# Designing a minibinder against Escherichia coli thioredoxin 2

Target, thioredoxin 2 from Escherichia coli O6:H1: MNTVCTHCQAINRIPDDRIEDAAKCGRCGHDLFDGEVINATGETLDKLLKDDLPVVIDFWAPWCGPCRNFAPIFEDVAQERSGKVRFVKVNTEAERELSSRFGIRSIPTIMIFKNGQVVDMLNGAVPKAPFDSWLNESL

Starting minibinder: GPLEMTLEQEKAFFRGASRIYEALEERGASPETMEDFEDFAQGLLRDPTWPALVELLKKYPQFYKLFREKMSEEFLRDFEEWRRTHGGEELPQ

Here is the predicted structure of the unmutated complex.
Amino acid sequence: MNTVCTHCQAINRIPDDRIEDAAKCGRCGHDLFDGEVINATGETLDKLLKDDLPVVIDFWAPWCGPCRNFAPIFEDVAQERSGKVRFVKVNTEAERELSSRFGIRSIPTIMIFKNGQVVDMLNGAVPKAPFDSWLNESL
Amino acid sequence: GPLEMTLEQEKAFFRGASRIYEALEERGASPETMEDFEDFAQGLLRDPTWPALVELLKKYPQFYKLFREKMSEEFLRDFEEWRRTHGGEELPQ
């Protein structure tokens, strides 16, 4: 499978049976699956969406209390699903072009991408169990 | 169109909104006030137009002072120019 390094955005080919071996990026040496939520910009998002793994994006802003309350839940799930799903966040204050491109009209909005295409979305913050259930149904 | 903000004007607004939110937190604003401000900012996210901004400032006059303090000078000039060319609606002081 091909996965995108979260540090330098290089594409890495990894045999499917080696994903769990904590593989490193062949270009920069950064761990490919460190369980971290990736901060994306207009310059990096298209590269991150080339990942063969599903990509889940949290669209948020600093002025949004529910967004800030959801962030720890998103981070916990990112740790739990490392190597299986990419977790990305986009600050809609800074990335107005991305917000417009994806038609963001309320935040938080969470979108699931597969093969560079939106396959599902969720409007609003949710507790962890409903979020996990939604991911299991949509992934 | 002439009623819509440009993406750069939207960016300037939401940067100012984050500064207002931070100022409200630092002042120990009530949960109700924080929720009202989030509704104010979400309203602009939903409808990023100058008329919507006027209506939101009229609906939430308690944020007008912080709005004037925390928005960039360029954003405020753009807003005043739009108001001047579109009837000059009164806003709280």
């Amino acid at each position: 499978m091909n996965t995108v390094c979260t540090h330098c955005q290089a594409i890495n080919r990894i045999p499917d049976d080696r994903i769990e071996d904590a593989a490193k990026c062949g270009r920069c040496g950064h761990d490919l699956f460190d369980g971290e939520v990736i901060n994306a910009t207009g310059e990096t998002l298209d590269k991150l969406l080339k990942d063969d793994l599903p990509v889940v994006i949290d669209f948020w802003a600093p002025w949004c209390g529910p967004c800030r309350n959801f962030a720890p839940i998103f981070e916990d799930v990112a740790q739990e699903r490392s190597g299986k799903v990419r977790f990305v966040k986009v600050n809609t204050e800074a990335e107005r072009e991305l917000s417009s491109r994806f038609g963001i009209r309320s935040i938080p909005t969470i979108m699931i991408f597969k093969n560079g295409q939106v396959v599902d979305m969720l409007n609003g913050a949710v507790p962890k169990a409903p979020f996990d259930s939604w991911l299991n149904e949509s992934l | 169109g002439p009623l819509e903000m440009t993406l750069e004007q939207e960016k300037a607004f939401f940067r100012g909104a984050s500064r207002i939110y931070e100022a409200l937190e630092e002042r120990g604003a009530s949960p109700e006030t924080m929720e009202d401000f989030e509704d104010f900012a979400q309203g602009l996210l939903r409808d990023p137009t100058w008329p919507a901004l006027v209506e939101l400032l009229k609906k939430y006059p308690q944020f007008y002072k912080l709005f004037r303090e925390k928005m960039s000078e360029e954003f405020l000039r753009d807003f005043e120019e739009w108001r001047r060319t579109h009837g000059g609606e009164e806003l709280p002081q």

Every structure and binding outcome here was computed, not measured.

## Helix 1 near target Glu93, and the outlying positions

The first mutant had lysine in place of binder Phe14 and phenylalanine in place of Ser18. Its predicted affinity came out far behind that of the starting design, the initial baseline. Phe14 had rested against target Trp63, Glu93 and Arg96, and Ser18 had hydrogen-bonded to Glu93. The mutant could not be placed reliably on the target. Lost aromatic packing and crowding at position 18 were both plausible causes.

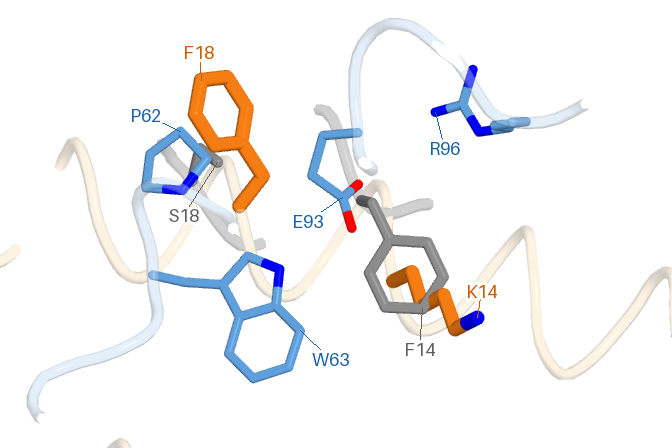
Lysine in place of binder Phe14 and phenylalanine in place of Ser18, with old side chains gray, new ones orange, and target Pro62, Trp63, Glu93 and Arg96 blue. The close-ups each come from a single predicted structure, whose polar contacts are dashed; the text goes by what most predictions agree on, which may be fewer bonds.

With serine in place of binder Arg15 and glutamate in place of Asp36, the complex was predicted to be more stable. Arg15 had lain against target Glu93, which serine only grazed, while position 36 on helix 2 made no lasting contact in either form. The contacts did not explain the gain, and both substitutions entered the baseline together.

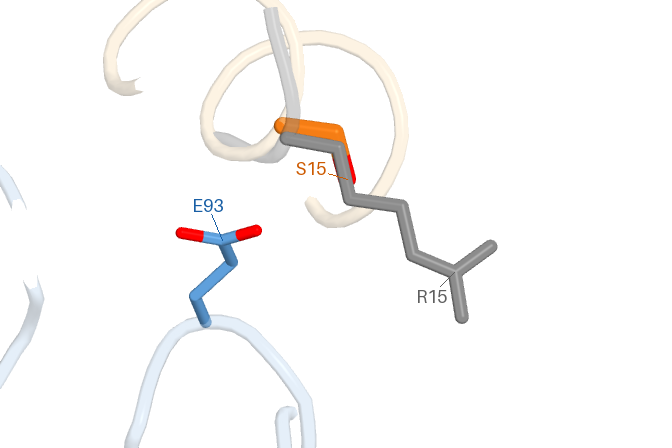
Serine in place of binder Arg15, beside target Glu93.

Given tyrosine in place of Ser18, the binder was expected to bind far worse. No reliable bound arrangement emerged. Together with the earlier phenylalanine, this suggested that the space where serine hydrogen-bonded to target Glu93 was too tight for an aromatic ring.

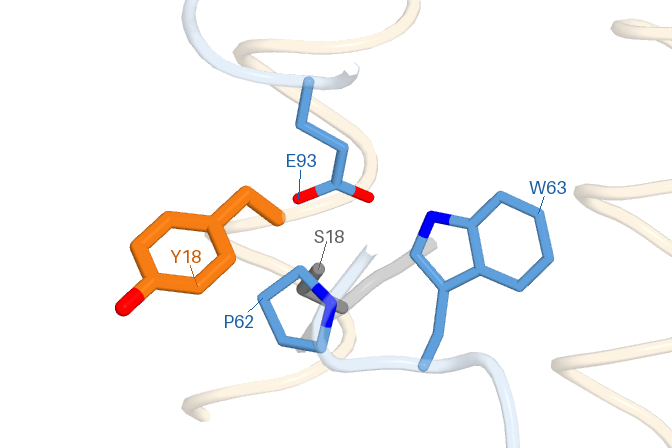
Tyrosine in place of binder Ser18, with target Pro62, Trp63 and Glu93.

With glutamate in place of Thr85, the binder was predicted to bind about as strongly as the baseline. Neither residue engaged the target from helix 5. Binder Arg46 came near the similarly charged target Arg105 at no evident cost, and the substitution was not kept.

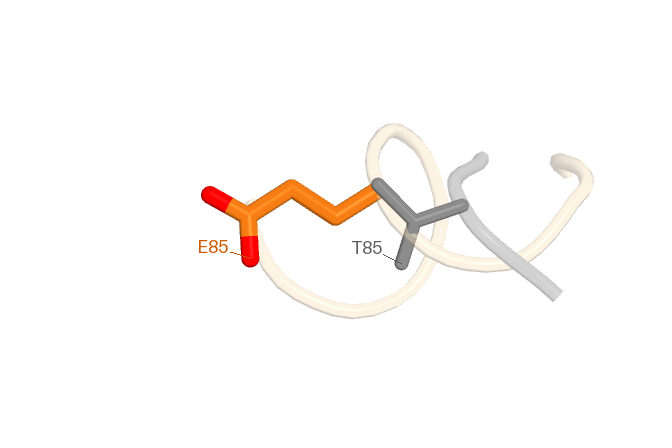
Glutamate in place of binder Thr85, with no target residue near enough to draw.

Lysine in place of binder Ser15, aspartate in place of Glu74 and phenylalanine in place of Trp82 were together roughly neutral for predicted affinity. Lysine reached target Glu93, and binder Tyr21 gained a hydrogen bond to target Arg68, while the helix 5 positions stayed off the interface. The baseline was unchanged.

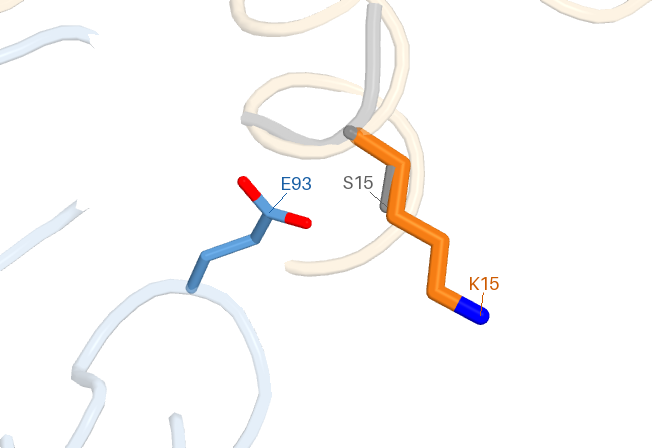
Lysine in place of binder Ser15, beside target Glu93.

A mutant with glutamate in place of binder Ser15 and valine in place of Ala17 fell far behind the baseline in computed affinity. Valine still met target Trp63, but binder Phe14 lost that ring and binder Leu7 lost target Arg96 and Glu97, despite new contacts elsewhere. Glu15 had no steady partner. The branched valine may have displaced helix 1, or target Glu93 may have repelled the glutamate.

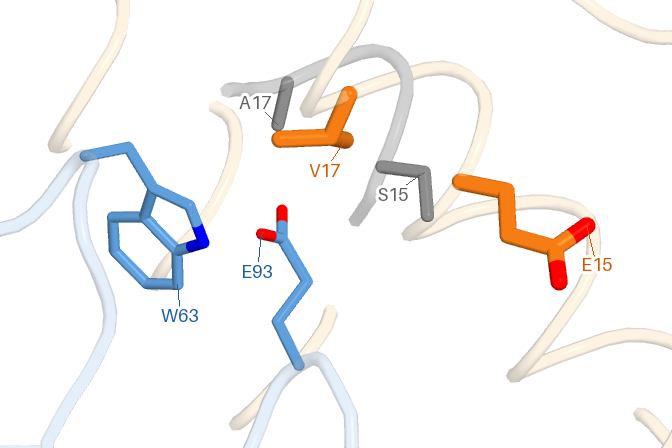
Valine in place of binder Ala17 and glutamate in place of Ser15, with target Trp63 and Glu93.

## Helices 1 and 2 around the target loops

With asparagine in place of binder Gln42 on helix 2, the modelled complex was far less stable. Both amides touched target Trp63 and hydrogen-bonded to the backbone of target Ile107, and the mutant even added contacts elsewhere, so the contacts offered no clear explanation. Asparagine is a methylene shorter and may have kept that bond only with poorer geometry.

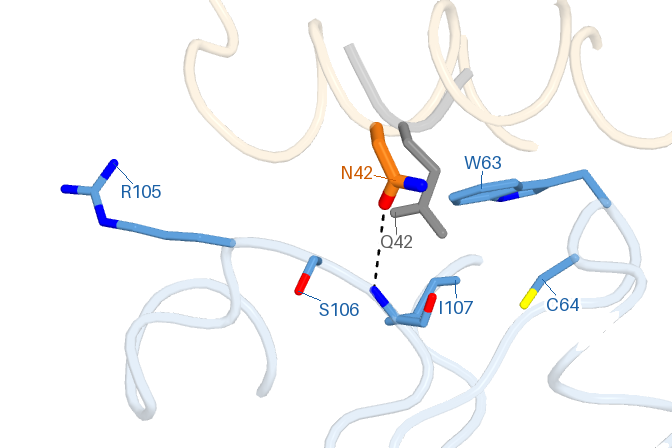
Asparagine in place of binder Gln42, with target Trp63, Cys64, Arg105, Ser106 and Ile107.

Given only lysine in place of Ser15, the binder was expected to bind much as before. Lysine again lay against target Glu93, while binder Glu8 came near the likewise negative target Glu97. Placing a positive side chain by Glu93 apparently brought no net benefit, and serine stayed.

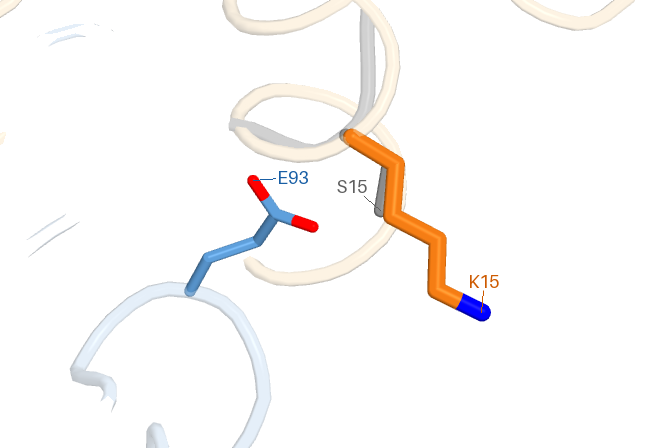
Lysine in place of binder Ser15, shown with target Glu93.

With arginine in place of Tyr21 on helix 1, the binder was predicted to bind far more strongly. Tyrosine had leaned on target Trp63 and Arg68. Arginine kept the Trp63 contact and hydrogen-bonded to its backbone, binder Ser18 gained a bond to the same backbone, and binder Glu38 settled against target Cys64. A long, flexible hydrogen-bond donor seemed to suit this loop well enough to outweigh the nearby positive charge of Arg68. This mutant became the baseline.

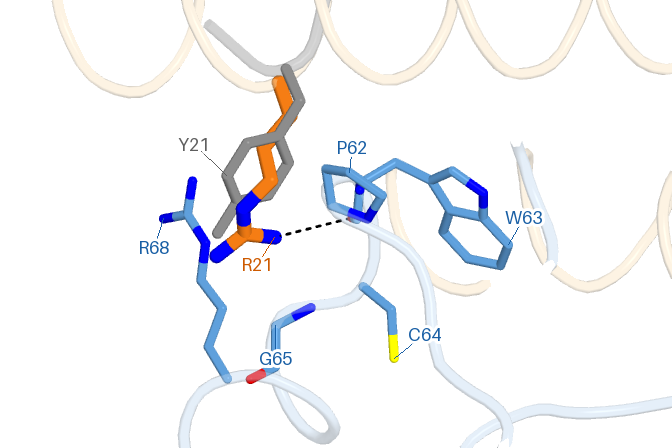
Arginine in place of binder Tyr21, with target Pro62, Trp63, Cys64, Gly65 and Arg68.

Lysine in place of binder Glu8, together with tyrosine in place of Arg21, reduced predicted affinity. Binder positions 18 and 21 lost their hydrogen bonds to the target Trp63 backbone, and binder Glu38 lost its packing against target Cys64 and Pro66. Position 8 had no steady contact either way, so the return to tyrosine was the likelier cause.

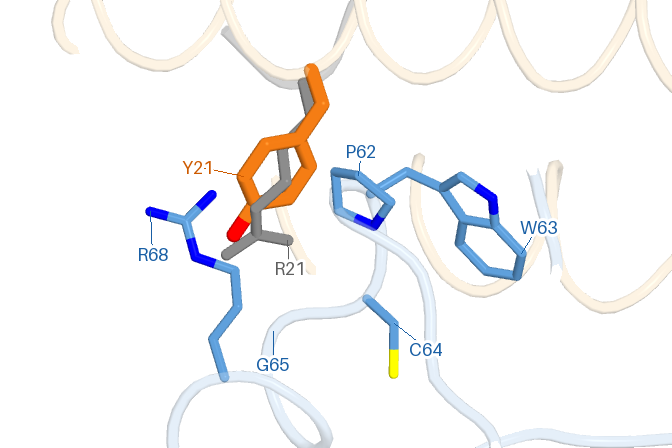
Tyrosine in place of binder Arg21, with target Pro62, Trp63, Cys64, Gly65 and Arg68.

With isoleucine in place of binder Ala17 and tyrosine in place of Phe37, computed affinity came out far behind the baseline. Isoleucine still touched target Trp63, and Tyr37 on helix 2 hydrogen-bonded to its backbone, but binder Ser18 and Arg21 lost their bonds there. The hydroxyl may have competed with them, or isoleucine may have crowded the ring, as suspected for valine.

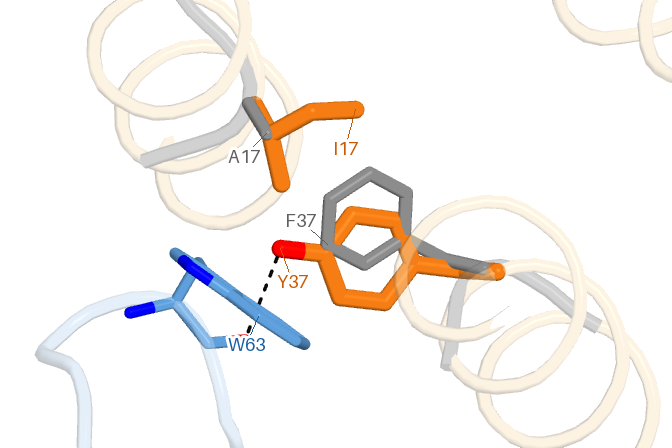
Isoleucine in place of binder Ala17 and tyrosine in place of Phe37, beside target Trp63.

Once the binder acquired valine in place of Arg21, phenylalanine in place of Ala41 and glutamate in place of Arg46, the complex was predicted to be far less stable. Its structure could not be modelled with confidence. Valine's side chain could not supply arginine's hydrogen bond, and phenylalanine may have clashed where Ala41 had met target Trp63. Arg46 had only brushed target Arg105, but no single cause was isolated.

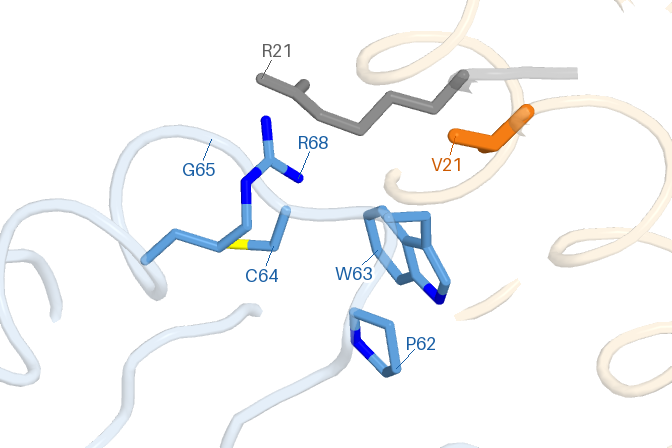
Valine in place of binder Arg21, with target Pro62, Trp63, Cys64, Gly65 and Arg68.

Given glutamine in place of Glu38, asparagine in place of Gln42 and lysine in place of Arg46, all on helix 2, the binder was expected to bind far worse. Gln38 kept the hydrogen bond to the target Gly65 backbone and added another to that of Ile107. However, Lys46 pressed against the positive target Arg105, and binder Arg21 lost its bond to target Trp63. Asn42 retained its Ile107 bond, but its earlier result alone made it a likely contributor.

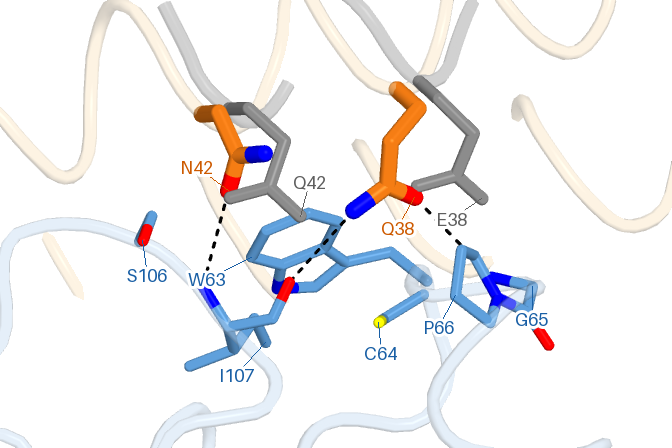
Glutamine in place of binder Glu38 and asparagine in place of Gln42, with target Trp63, Cys64, Gly65, Pro66, Ser106 and Ile107.

## The binder loops and the rim

With lysine in place of Glu4, leucine in place of Met5 and asparagine in place of Asp39, the binder was predicted to bind slightly more strongly. These positions, in the N-terminal loop and helix 2, made no steady target contact before or after, leaving the small gain unexplained. All three were carried forward.

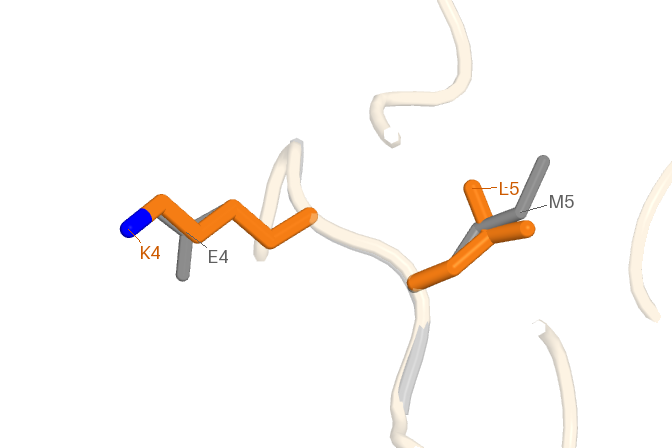
Lysine in place of binder Glu4 and leucine in place of Met5, with no target residue near enough to draw.

Leucine in place of binder Pro48 slightly enhanced predicted affinity. Proline, in the loop after helix 2, had no lasting target contact, whereas leucine just reached target Arg96. That light touch or a freer backbone may have helped, and leucine joined the baseline.

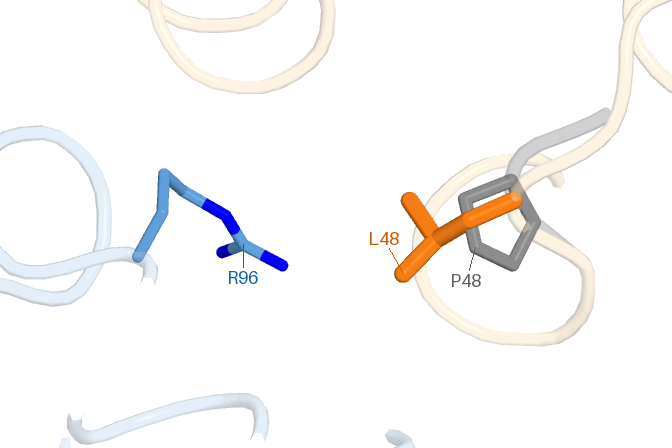
Leucine in place of binder Pro48, near target Arg96.

## The side chains around target Trp63

A mutant with isoleucine in place of binder Arg21, tyrosine in place of Phe37 and methionine in place of Gln42 trailed the baseline in predicted affinity. Isoleucine and methionine both contacted target Trp63 but gave up the hydrogen bonds to the target backbone at Trp63 and Ile107, respectively. Binder Ser18 also lost its Trp63 bond, and Tyr37 had no steady partner. Nonpolar packing apparently did not replace the polar anchors, although the substitutions were not tested separately.

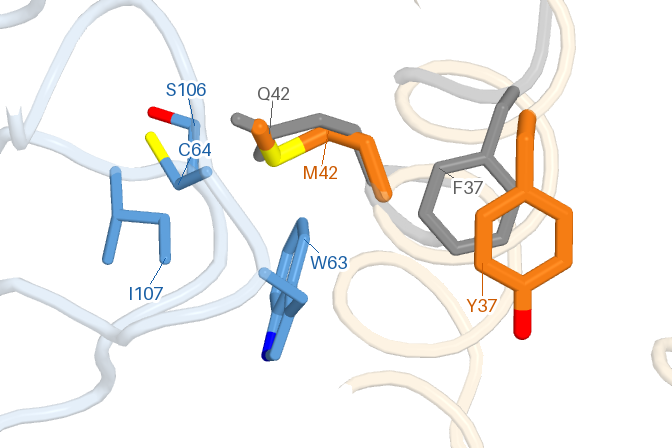
Methionine in place of binder Gln42 and tyrosine in place of Phe37, with target Trp63, Cys64, Ser106 and Ile107.

## The whole interface

The best design combined Lys4, Leu5, Ser15, Arg21, Glu36, Asn39 and Leu48. Its interface was modelled with confidence, and its predicted binding was far better than that of the starting design.

Final sequence: GPLKLTLEQEKAFFSGASRIREALEERGASPETMEEFENFAQGLLRDLTWPALVELLKKYPQFYKLFREKMSEEFLRDFEEWRRTHGGEELPQ

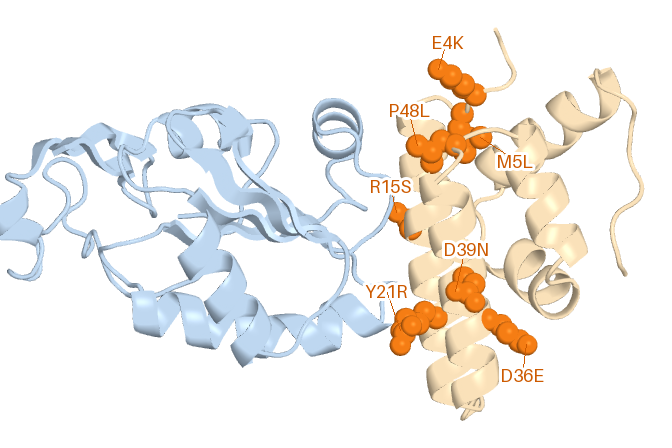
The final complex, with the target pale blue, the binder pale orange and side chains that differ from the start as orange spheres.

The predictions favored surrounding target Trp63 with binder Phe14, Ala17, Arg21, Ala41, Gln42 and Leu45, while hydrogen-bonding to the target's exposed loop backbone. The clearest preferences were arginine at binder position 21, bonded to target Trp63; a small serine at 18, bonded to target Trp63 and Glu93; and glutamine at 42, reaching target Ile107. Binder Glu38 held the target Gly65 backbone. Binder Glu10 and Glu25 formed salt bridges with target Arg96 and Arg68, though neither was varied.

The predictions disfavored an aromatic ring at binder position 18 and a shorter amide at 42. On the weaker evidence of combined substitutions, they also favored keeping an aromatic residue at 14, alanine at 17 and 41, and phenylalanine at 37, and avoiding nonpolar replacements at 21 and 42.